Antibody design against a DUF4178 domain-containing protein from Flavobacteriales

Target, possibly one domain of the full protein: MKIKDKVYCKDIGIYSGQLTKRKNYIVEEKNAENIRIWNDEGKLRWYSDFYFSLNNEPEITSIHIDDEIENIESDAIEVSIEFSDKTKYGMTFTTPQYLDKILDKESYFSSKHFMIIKYLTEESIKSTVLKLDEQNELIENCKKYE
Starting design, an antibody Fv, heavy chain then light chain: VH: DVQLQESGPSLVKPSQTLSLTCSVTGDSKDSGQWSWIRKFPGNRLEYMGYVSRLIPLLYNPSLKSRISITRDTSKNQYYLDLNSVTTEDTATYYCANRRFIYWGQGTLVTVSA VL: DIVLTQSPATLSVTPGNSVSLSCRASQSAGGLNHWYQQKSHESPRLLIKANSTLMSGIPSRFSGSGSGTDFTLSINSVETEDFGMYFCQQRYPGLLTFGGGTKLEIK

This is the structural model for those sequences.
Amino acid sequence: MKIKDKVYCKDIGIYSGQLTKRKNYIVEEKNAENIRIWNDEGKLRWYSDFYFSLNNEPEITSIHIDDEIENIESDAIEVSIEFSDKTKYGMTFTTPQYLDKILDKESYFSSKHFMIIKYLTEESIKSTVLKLDEQNELIENCKKYE
Amino acid sequence: DVQLQESGPSLVKPSQTLSLTCSVTGDSKDSGQWSWIRKFPGNRLEYMGYVSRLIPLLYNPSLKSRISITRDTSKNQYYLDLNSVTTEDTATYYCANRRFIYWGQGTLVTVSA
Amino acid sequence: DIVLTQSPATLSVTPGNSVSLSCRASQSAGGLNHWYQQKSHESPRLLIKANSTLMSGIPSRFSGSGSGTDFTLSINSVETEDFGMYFCQQRYPGLLTFGGGTKLEIK
Repeated sequence: MKIKDKVYCKDIGIYSGQLTKRKNYIVEEKNAENIRIWNDEGKLRWYSDFYFSLNNEPEITSIHIDDEIENIESDAIEVSIEFSDKTKYGMTFTTPQYLDKILDKESYFSSKHFMIIKYLTEESIKSTVLKLDEQNELIENCKKYE
Repeated sequence: DVQLQESGPSLVKPSQTLSLTCSVTGDSKDSGQWSWIRKFPGNRLEYMGYVSRLIPLLYNPSLKSRISITRDTSKNQYYLDLNSVTTEDTATYYCANRRFIYWGQGTLVTVSA
Repeated sequence: DIVLTQSPATLSVTPGNSVSLSCRASQSAGGLNHWYQQKSHESPRLLIKANSTLMSGIPSRFSGSGSGTDFTLSINSVETEDFGMYFCQQRYPGLLTFGGGTKLEIK
């Protein structure tokens, strides 16, 4: 990254309210590992360059809940996520109660691409997907589809 | 409307692998989770398991060592393999969605020497 | 395993009379029970989901009740088209089972 480059926030980290995912910023100053930018509050601050990229990421265009939620406290629901570049990803949302019932009969549960939330509602699922995206954690918790 | 159709051999010899295909047509894009169920002579229904794009898969524990359920989403086809069959595996086999709203018509498979 | 016991195994009824079919679980399965009808040479059809929710297109003479381990399917004023097999089902995570069935037949 060079001074006066346009960079995009890929991960907001702990900086909710200061950085916005996919928003561009101009590098005003830099050192080996950091850049200084005008943040969302209009303040000139130093941030690790880890939170930024020269290329912007595709946007989420669809969050689809792939099955009817029969019990908001105890179910396992697959969710499909599509991006503006037409790539598709999937993950399973479940609850502690659902997993507890599985463990009544199994000595352990081990699986990839699971997200555990207290209640399975359309709102709670979608908000969790968006929060994971802001933290640059969404794709690493998903299985990429063809 | 979603439609399901089972296909495969009607006769399988003991010790062979029973292999069935479920073909899904209609508005199947909204569900990626398909189950296999069988009905024995005498009208007993047995849930066999389901497949999804993601783990975990739920198999009937009594079939766990012999069963494999797989998918090819590009063809909207779902497959049941049951290894080492015996005459006790003679049944009508159904595919259905995970919530059992849509069912295929069923296919009778006889296991006989 | 969660065993579902349906009673009676066979129920003979004159059309127009009302009947109740019983399903008992060997242990609590989260209180959710589902009912299916299967007529001769047909696939099973979901009638009632989650104890009491009537599926679209199912006549209102069908109703479900119960909780815990005891569940009931009721048919008010049985019609000739209702004869066939009835199965209950539990969908406890990891332990999905069907009952042994009740045959509803003409008296």

The site on the target has two characters. One part is strongly acidic: Asp66, Asp67, Glu68, Glu70 and Asp75 lie in loops, with Glu78 on a neighboring strand beside Gly90 and Met91. The other part is a helix carrying Tyr98, Lys101, Ile102 and Lys105, which mixes greasy and positively charged surface. In the starting design, heavy-chain Arg98 and Arg99 and light-chain Lys49 and Arg91 meet the acids, while light-chain Tyr92, Pro93 and Leu95 lie against the helix. Heavy-chain Leu54 rests near Glu78, Gly90 and Met91.

Structures and outcomes alike are computed: each variant is ranked by how favorable a structure prediction model finds its interface, and nothing here is measured. Residues are numbered sequentially along each chain. Each design alters the incumbent, the best design so far.

1. Can we make heavy-chain Asp30→Arg and light-chain Pro93→Leu together without worrying about losing binding? Prediction: no, binding likely drops, and the incumbent stays. Asp30, in the first heavy-chain loop, sits only lightly against the target's His64 and Asp66. Pro93, in the third light-chain loop, rests on Tyr98, Lys101 and Ile102 of the helix. The variant's modelled placement is too uncertain to say what replaces these contacts, so neither substitution can be singled out.

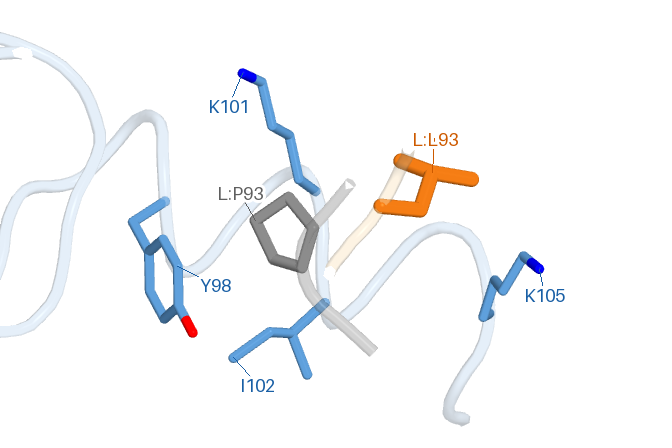
Light-chain Pro93→Leu near target Tyr98, Lys101, Ile102 and Lys105, with the old side chain gray, the new one orange and target residues blue. Each close-up shows one of several predicted models, with close polar atoms joined by dashes; the description keeps to bonds found in a majority of the models.

2. How does a design with heavy-chain Gln33→Tyr and Leu57→Thr compare with the incumbent in its affinity for the target? Prediction: it outperforms the incumbent and replaces it. Gln33, in the first loop, hydrogen-bonds to Asp67 and touches Glu78; Tyr33 has no steady contact of its own in this model. Position 57, in the second loop, has none before or after. Nearby, Ser31 now meets Glu78, Ile55 meets Ala76, and the backbone of Leu54 hydrogen-bonds to Glu78, while Arg53 loses a backbone hydrogen bond to Lys143. These shifts do not clearly explain the gain.

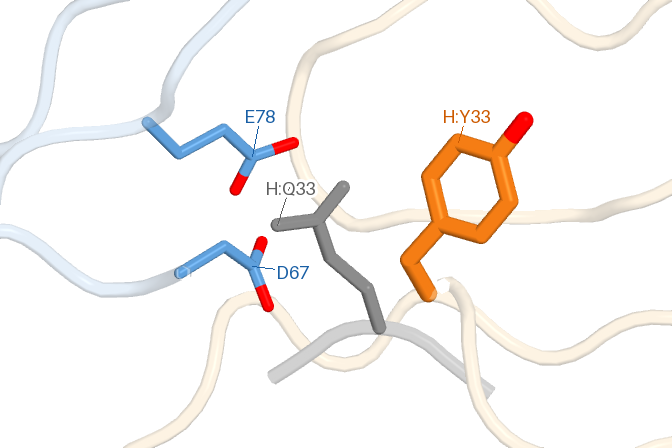
Heavy-chain Gln33→Tyr, with target Asp67 and Glu78.

3. Would the binder bind better or worse after heavy-chain Ile55→Gly and Leu58→Phe? Prediction: worse, by a wide margin, so the incumbent stays. Both positions are in the second heavy-chain loop. Ile55 lies against Ala76 and Glu78 and gives Glu78 a backbone hydrogen bond; Leu58 touches Glu106. The variant has no reliable modelled placement. Glycine has no side chain to fill isoleucine's space, which may contribute, but the paired change leaves the cause open.

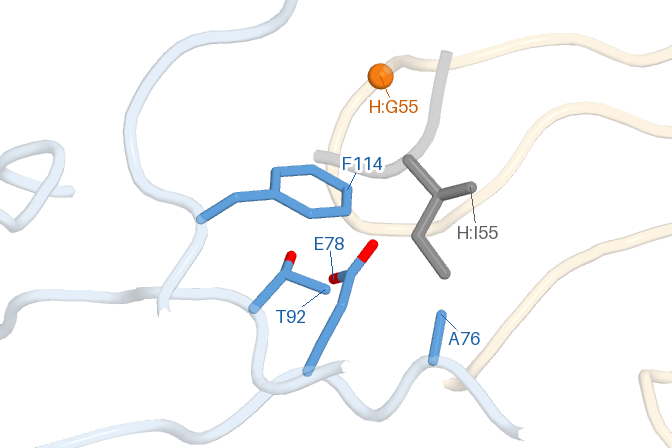
Heavy-chain Ile55→Gly, the variant laid onto the earlier design's pose, with target Ala76, Glu78, Thr92 and Phe114.

4. Should we worry that heavy-chain Pro56→Asn with light-chain Gly30→Asp might wreck binding? Prediction: no, the pair should enhance it, and this design becomes the incumbent. Pro56, in the second heavy-chain loop, leans on Phe109, Ser111 and Phe114; Asn56 instead hydrogen-bonds to Glu78. Gly30, in the first light-chain loop, has no steady contact, whereas Asp30 forms a salt bridge with Lys101 and a backbone hydrogen bond to Asn71. The opposite charges of Asp30 and Lys101 plausibly help. The whole pose also shifts: heavy-chain Tyr33 now meets Asp66 and Asp67 and its side chain hydrogen-bonds to the backbone of Glu78, while Ser31 and Ile55 let go of the strand residues they touched. Credit therefore cannot be divided.

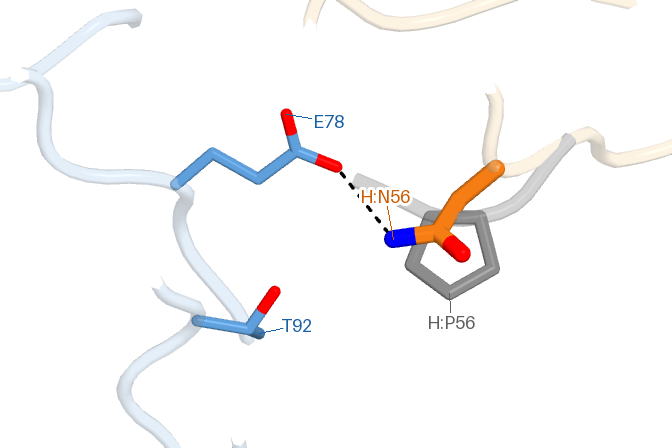
Heavy-chain Pro56→Asn, the old binder laid onto the new pose, with target Glu78 and Thr92.

5. Are light-chain Asp30→Tyr and Pro93→Met likely to strengthen binding? Prediction: no, they probably weaken it, and the incumbent stays. Tyr30 still touches Asn71 but loses both the backbone hydrogen bond there and the salt bridge with Lys101. Met93 keeps Tyr98 and Lys101 but loses Ile102. A likely factor is charge: neutral tyrosine cannot replace aspartate's ionic partnership with lysine. The change at 93 may matter as well.

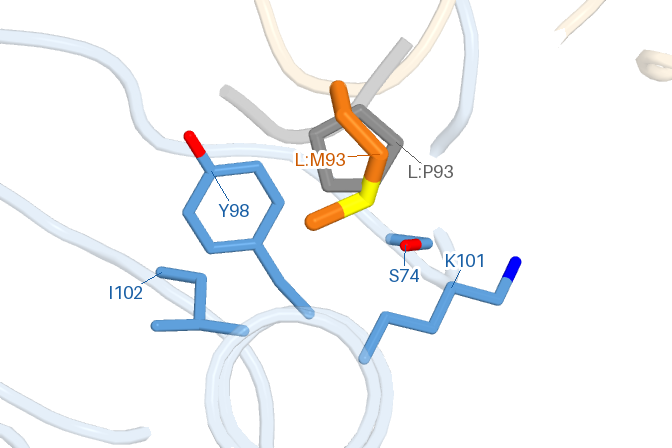
Light-chain Pro93→Met, with target Ser74, Tyr98, Lys101 and Ile102.

6. Can we order heavy-chain Leu54→Ile and light-chain Asp30→Lys with an easy mind? Prediction: no, binding likely drops sharply, and the incumbent stays. Ile54, in the second heavy-chain loop, keeps leucine's neighbors, Glu78, Gly90, Met91, Lys143 and Tyr145, but loses the backbone hydrogen bond to Glu78. Lys30 on the light chain loses its steady contacts altogether. Placing a positive charge near Lys101 is a plausible handicap, since like charges repel. Heavy-chain Tyr33 and Arg53 also lose contacts with Asp66, and Asn56 exchanges Glu78 for Thr92 and Ser111. Heavy-chain Lys64 gains a salt bridge with Glu106, without rescuing the prediction.

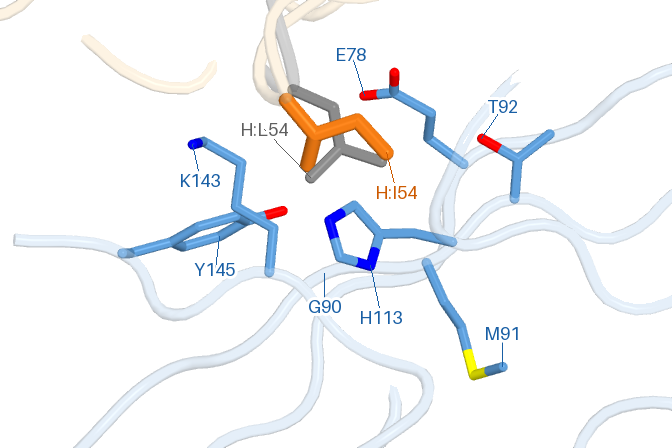
Heavy-chain Leu54→Ile, with target Glu78, Gly90, Met91, Thr92, His113, Lys143 and Tyr145.

7. How does light-chain Leu32→Pro with Gly94→Glu compare with the incumbent in affinity? Prediction: it outperforms the incumbent and takes its place. Pro32, in the first loop, still rests against Glu70 but loses leucine's backbone hydrogen bond to it. In the third loop, Gly94 offers almost nothing, while Glu94 reaches Tyr98 and Ile102 and forms a salt bridge with Lys105. That opposite-charge pairing is a reasonable source of benefit, though the two changes are not separated. Heavy-chain Arg99 also gains contacts with Glu68, Glu70 and Asp75, as light-chain Arg91 gives up some of its own.

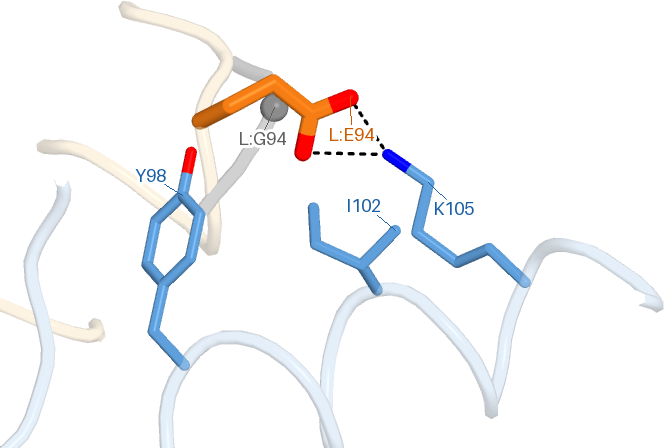
Light-chain Gly94→Glu, with target Tyr98, Ile102 and Lys105.

8. Would the binder bind better or worse after heavy-chain Asp30→Arg and light-chain Pro93→Leu, now in this newer incumbent? Prediction: neither, it should be similar, so the incumbent stays. Arg30 gains a backbone hydrogen bond to His64. Leu93 keeps Lys101 and Ile102, exchanging Lys105 for Tyr98. Leucine is also greasy, which may be why it serves here. Elsewhere, heavy-chain Arg53 gains contact with Asp66, but Leu54 loses Lys143 and light-chain Glu94 loses its salt bridge with Lys105. The same pair is predicted to hurt the starting design, so its effect depends on the surrounding interface.

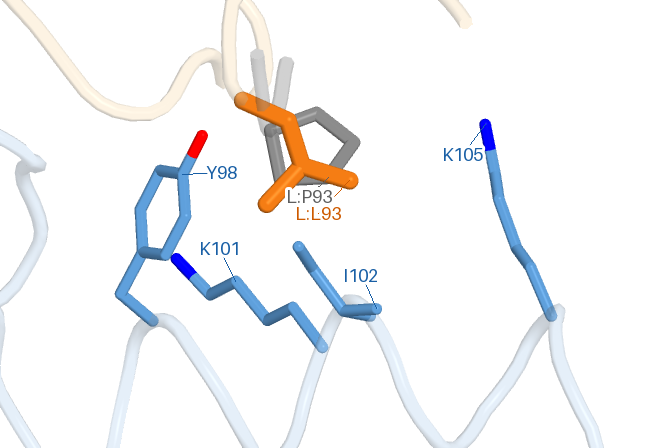
Light-chain Pro93→Leu in the newer incumbent, with target Tyr98, Lys101, Ile102 and Lys105.

9. Should we worry that heavy-chain Ser52→Gly and Arg99→Gln, with light-chain Tyr92→Arg, might wreck binding? Prediction: yes, binding is expected to worsen greatly, and the incumbent stays. Ser52, in the second heavy-chain loop, hydrogen-bonds to Glu78. Arg99, in the third, forms salt bridges with Asp67 and Asp75 and reaches Glu68 and Glu70. Light-chain Tyr92 lies against Lys101. The new contacts cannot be read reliably. Uncharged glutamine cannot make arginine's salt bridges, a probable part of the loss, but three changes arrive together.

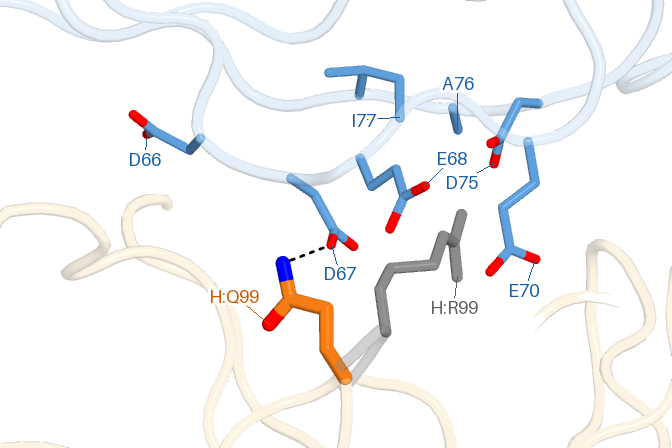
Heavy-chain Arg99→Gln, with target Asp66, Asp67, Glu68, Glu70, Asp75, Ala76 and Ile77.

10. Are heavy-chain Leu54→Lys and Asn56→Arg likely to strengthen binding? Prediction: no, they probably weaken it severely, and the incumbent stays. Lys54 keeps its backbone hydrogen bonds to Glu78 and Lys143 and even adds hydrogen bonds to Thr92 and the backbone of His113. Arg56 gives up the hydrogen bond to Glu78 and touches Phe114 instead. Extra contacts evidently do not guarantee a better prediction; a charged lysine may suit the surface around Gly90 and Met91 less well than greasy leucine. Tyr33 also loses Asp66, and light-chain Pro93 loses Lys105.

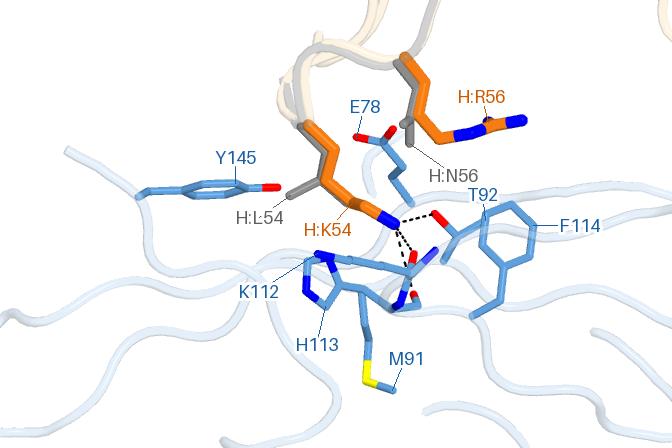
Heavy-chain Leu54→Lys and Asn56→Arg, with target Glu78, Met91, Thr92, Lys112, His113, Phe114 and Tyr145.

11. Can heavy-chain Tyr33→Arg and light-chain Tyr92→Val go in without costing us binding? Prediction: no, binding likely drops, and the incumbent stays. Tyr33 lies against Asp66, Asp67 and Glu78 and hydrogen-bonds to the backbone of Glu78. Arg33 keeps none of that, making one hydrogen bond to the backbone of Ala76. Val92 loses tyrosine's contact with Lys101, perhaps because it is smaller. Light-chain Pro93 and Glu94 also lose Lys105, so the harm has several possible sources.

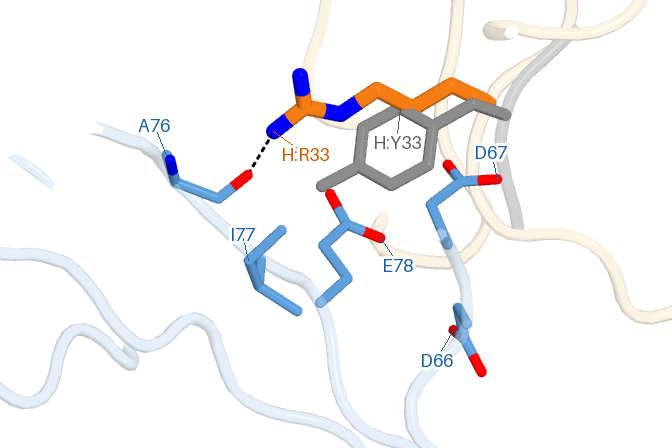
Heavy-chain Tyr33→Arg, with target Asp66, Asp67, Ala76, Ile77 and Glu78.

12. How does heavy-chain Gly32→Glu with Tyr33→Arg compare with the incumbent in affinity? Prediction: it falls short, and the incumbent stays. Gly32 shares a backbone-to-backbone hydrogen bond with Asp66, and Glu32 loses it. Arg33 does form salt bridges with Asp67 and Glu78 this time, yet the design still ranks lower. One plausible cost is a negatively charged glutamate placed near acidic Asp66. Arg53 also loses its salt bridge with Asp66 and its hydrogen bond to Ser80, and Leu54 loses its backbone hydrogen bond to Glu78.

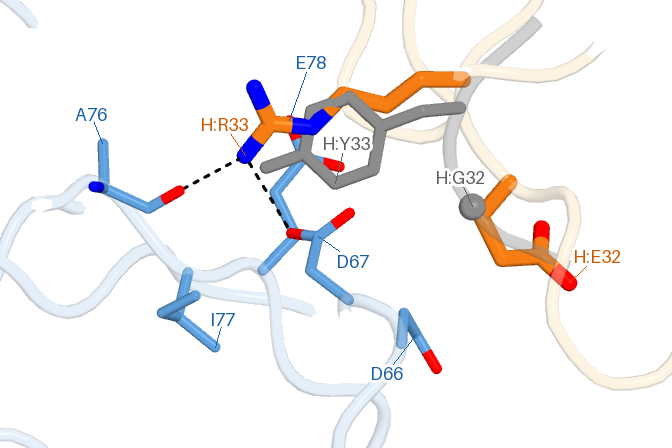
Heavy-chain Tyr33→Arg and Gly32→Glu, with target Asp66, Asp67, Ala76, Ile77 and Glu78.

13. Would the binder bind better or worse after heavy-chain Arg98→Val and light-chain Arg91→Tyr? Prediction: much worse, so the incumbent stays. Both residues sit in third loops. Arg98 forms a salt bridge with Asp67; Arg91 forms salt bridges with Glu70 and Asp75 and hydrogen-bonds to the backbone of Ser74. Valine and tyrosine carry no positive charge to offer these acids, which probably matters. The variant's placement is uncertain, and the two losses cannot be weighed separately.

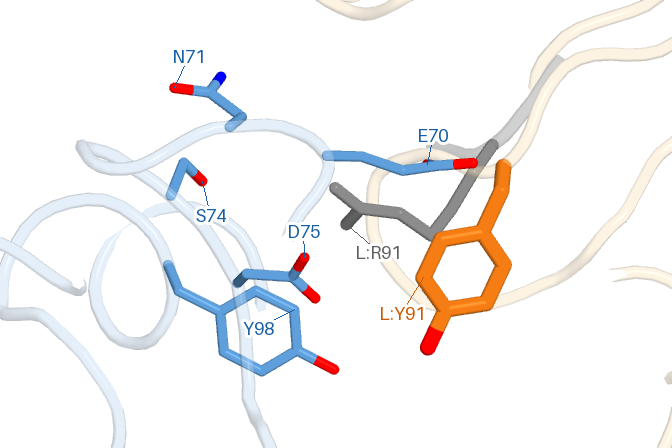
Light-chain Arg91→Tyr, the variant laid onto the earlier design's pose, with target Glu70, Asn71, Ser74, Asp75 and Tyr98.

14. Should we worry that heavy-chain Ile55→Glu and Ile101→Arg, with light-chain Gly31→Asn, might wreck binding? Prediction: no, the set should enhance it, and this design becomes the incumbent. Position 55 only grazes Lys143 before and after. Ile101, in the third heavy-chain loop, has no steady contact, but Arg101 forms a salt bridge with Glu68. Gly31, in the first light-chain loop, is likewise idle, while Asn31 hydrogen-bonds to Asn71. Arginine's charge suits the acidic patch, a likely contributor, though the three changes are not separated. There are costs: light-chain Asp30 loses a hydrogen bond to Ser74, and Glu94 loses its salt bridge with Lys105.

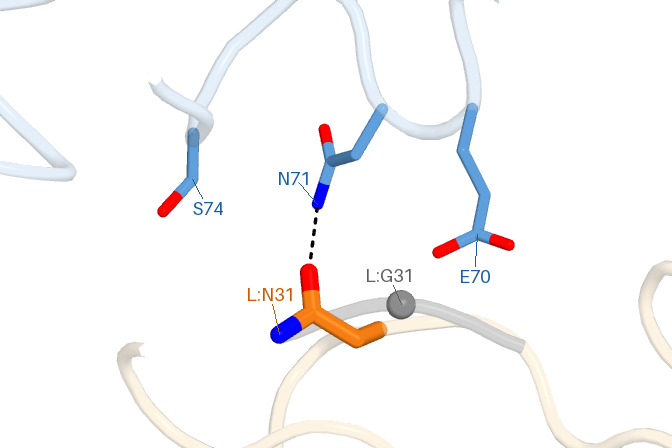
Light-chain Gly31→Asn, with target Glu70, Asn71 and Ser74.

15. Are heavy-chain Ser52→Tyr and Arg53→Val likely to strengthen binding? Prediction: no, they probably weaken it severely, and the incumbent stays. Ser52 hydrogen-bonds to Glu78. Its neighbor Arg53 forms a salt bridge with Asp66, hydrogen-bonds to Ser80 and lies against Tyr145. Valine can offer neither the charge nor the hydrogen bond, a plausible loss, while tyrosine is far bulkier than serine. With no dependable placement for the variant, the damage cannot be apportioned.

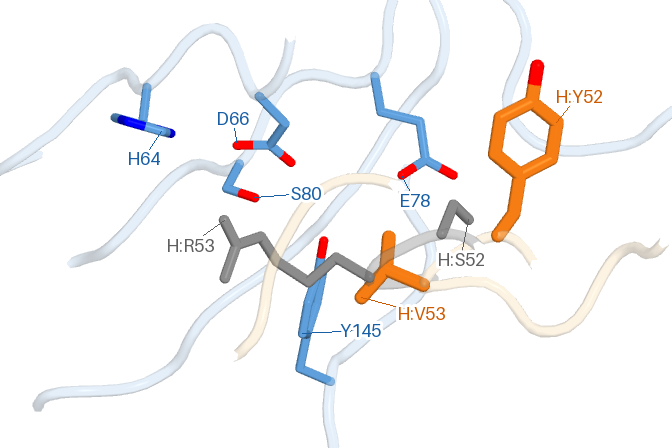
Heavy-chain Arg53→Val and Ser52→Tyr, with target His64, Asp66, Glu78, Ser80 and Tyr145.

16. Can we order heavy-chain Asp30→Arg and Phe100→Leu, with light-chain Pro93→Leu, without worrying about binding? Prediction: yes, binding should hold steady, and the incumbent stays. Position 30 remains at the edge of the site, and position 100, in the third heavy-chain loop, has no steady contact with either residue. Leu93 again keeps Lys101 and Ile102 and exchanges Lys105 for Tyr98. Small losses at Arg99 and at light-chain Asn31 and Arg91 accompany a new contact between Arg98 and Asp67. Mostly peripheral changes fit a level result.

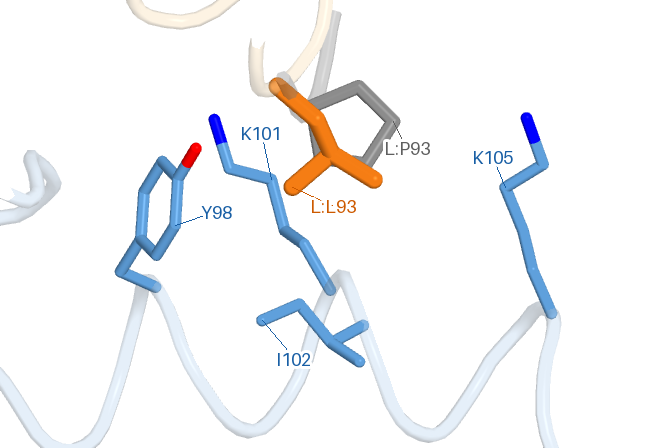
Light-chain Pro93→Leu beside target Tyr98, Lys101, Ile102 and Lys105.

17. How does heavy-chain Asp30→Asn with Tyr33→Pro compare with the incumbent in affinity? Prediction: it falls short, and the incumbent stays. Asn30 loses only light contacts. Pro33 still touches Asp67 but gives up Asp66, Glu78 and the hydrogen bond to the backbone of Glu78. Proline lacks tyrosine's aromatic ring and hydroxyl, a likely reason for the drop. Arg98 gains a hydrogen bond to the backbone of Ala76, which does not make up the difference.

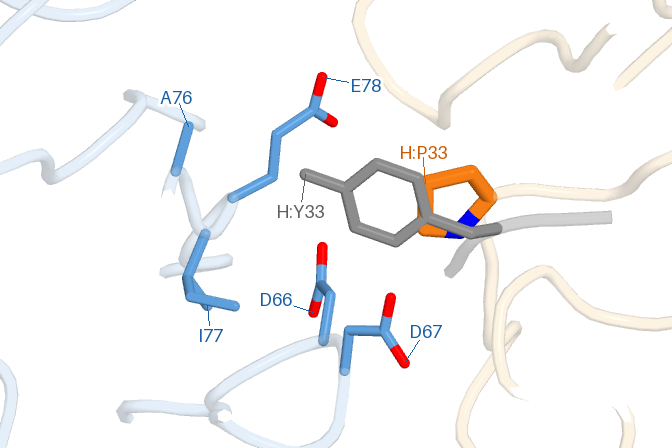
Heavy-chain Tyr33→Pro, with target Asp66, Asp67, Ala76, Ile77 and Glu78.

The best design overall is the one from paragraph 14, predicted to be far better than the start.

Best design, heavy chain then light chain: VH: DVQLQESGPSLVKPSQTLSLTCSVTGDSKDSGYWSWIRKFPGNRLEYMGYVSRLENTLYNPSLKSRISITRDTSKNQYYLDLNSVTTEDTATYYCANRRFRYWGQGTLVTVSA VL: DIVLTQSPATLSVTPGNSVSLSCRASQSADNPNHWYQQKSHESPRLLIKANSTLMSGIPSRFSGSGSGTDFTLSINSVETEDFGMYFCQQRYPELLTFGGGTKLEIK

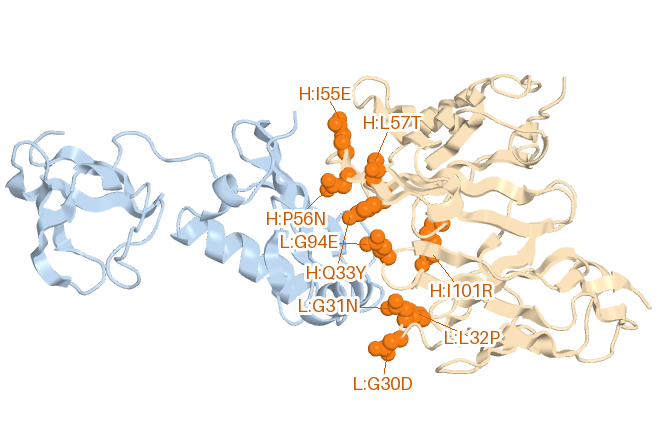
The whole final complex, with the target pale blue, the binder pale orange, and the side chains that differ from the start shown as orange spheres.

What does this target want from a binder? Above all, the predictions favor positive charge facing its acidic patch. Heavy-chain Arg53, Arg98, Arg99 and Arg101 and light-chain Lys49 and Arg91 supply it. Designs that replace Arg53, Arg98, Arg99 or Arg91 with uncharged residues all rank far lower, though always alongside other changes.

Charge alone is not enough. At heavy-chain 33, tyrosine is favored over arginine and proline, even when arginine finds acidic partners. At heavy-chain 54, the predictions favor leucine; isoleucine and lysine both appear in designs that fall sharply. Heavy-chain Ser52 and Asn56 suit Glu78 as small polar residues, and Gly32 is best left alone beside Asp66.

Toward the helix, the preference reverses. Light-chain Asp30 pairs with Lys101, and designs with tyrosine or lysine there do worse. Glu94 appears in a favored pair, although its salt bridge with Lys105 comes and goes. Keeping Tyr92 against Lys101 looks prudent. Position 93 wants a greasy residue: proline and leucine perform alike in the later designs, while methionine appears only in a weaker pair. Light-chain Asn31 adds a polar contact with Asn71.

Heavy-chain 30 appears more tolerant, at least in the later designs. What the predictions advise against is uncharged replacements for the key arginines, positive charge at light-chain 30, and judging a design by its number of contacts. Because most substitutions were tested together, these remain preferences to test singly, and actual binding remains unknown.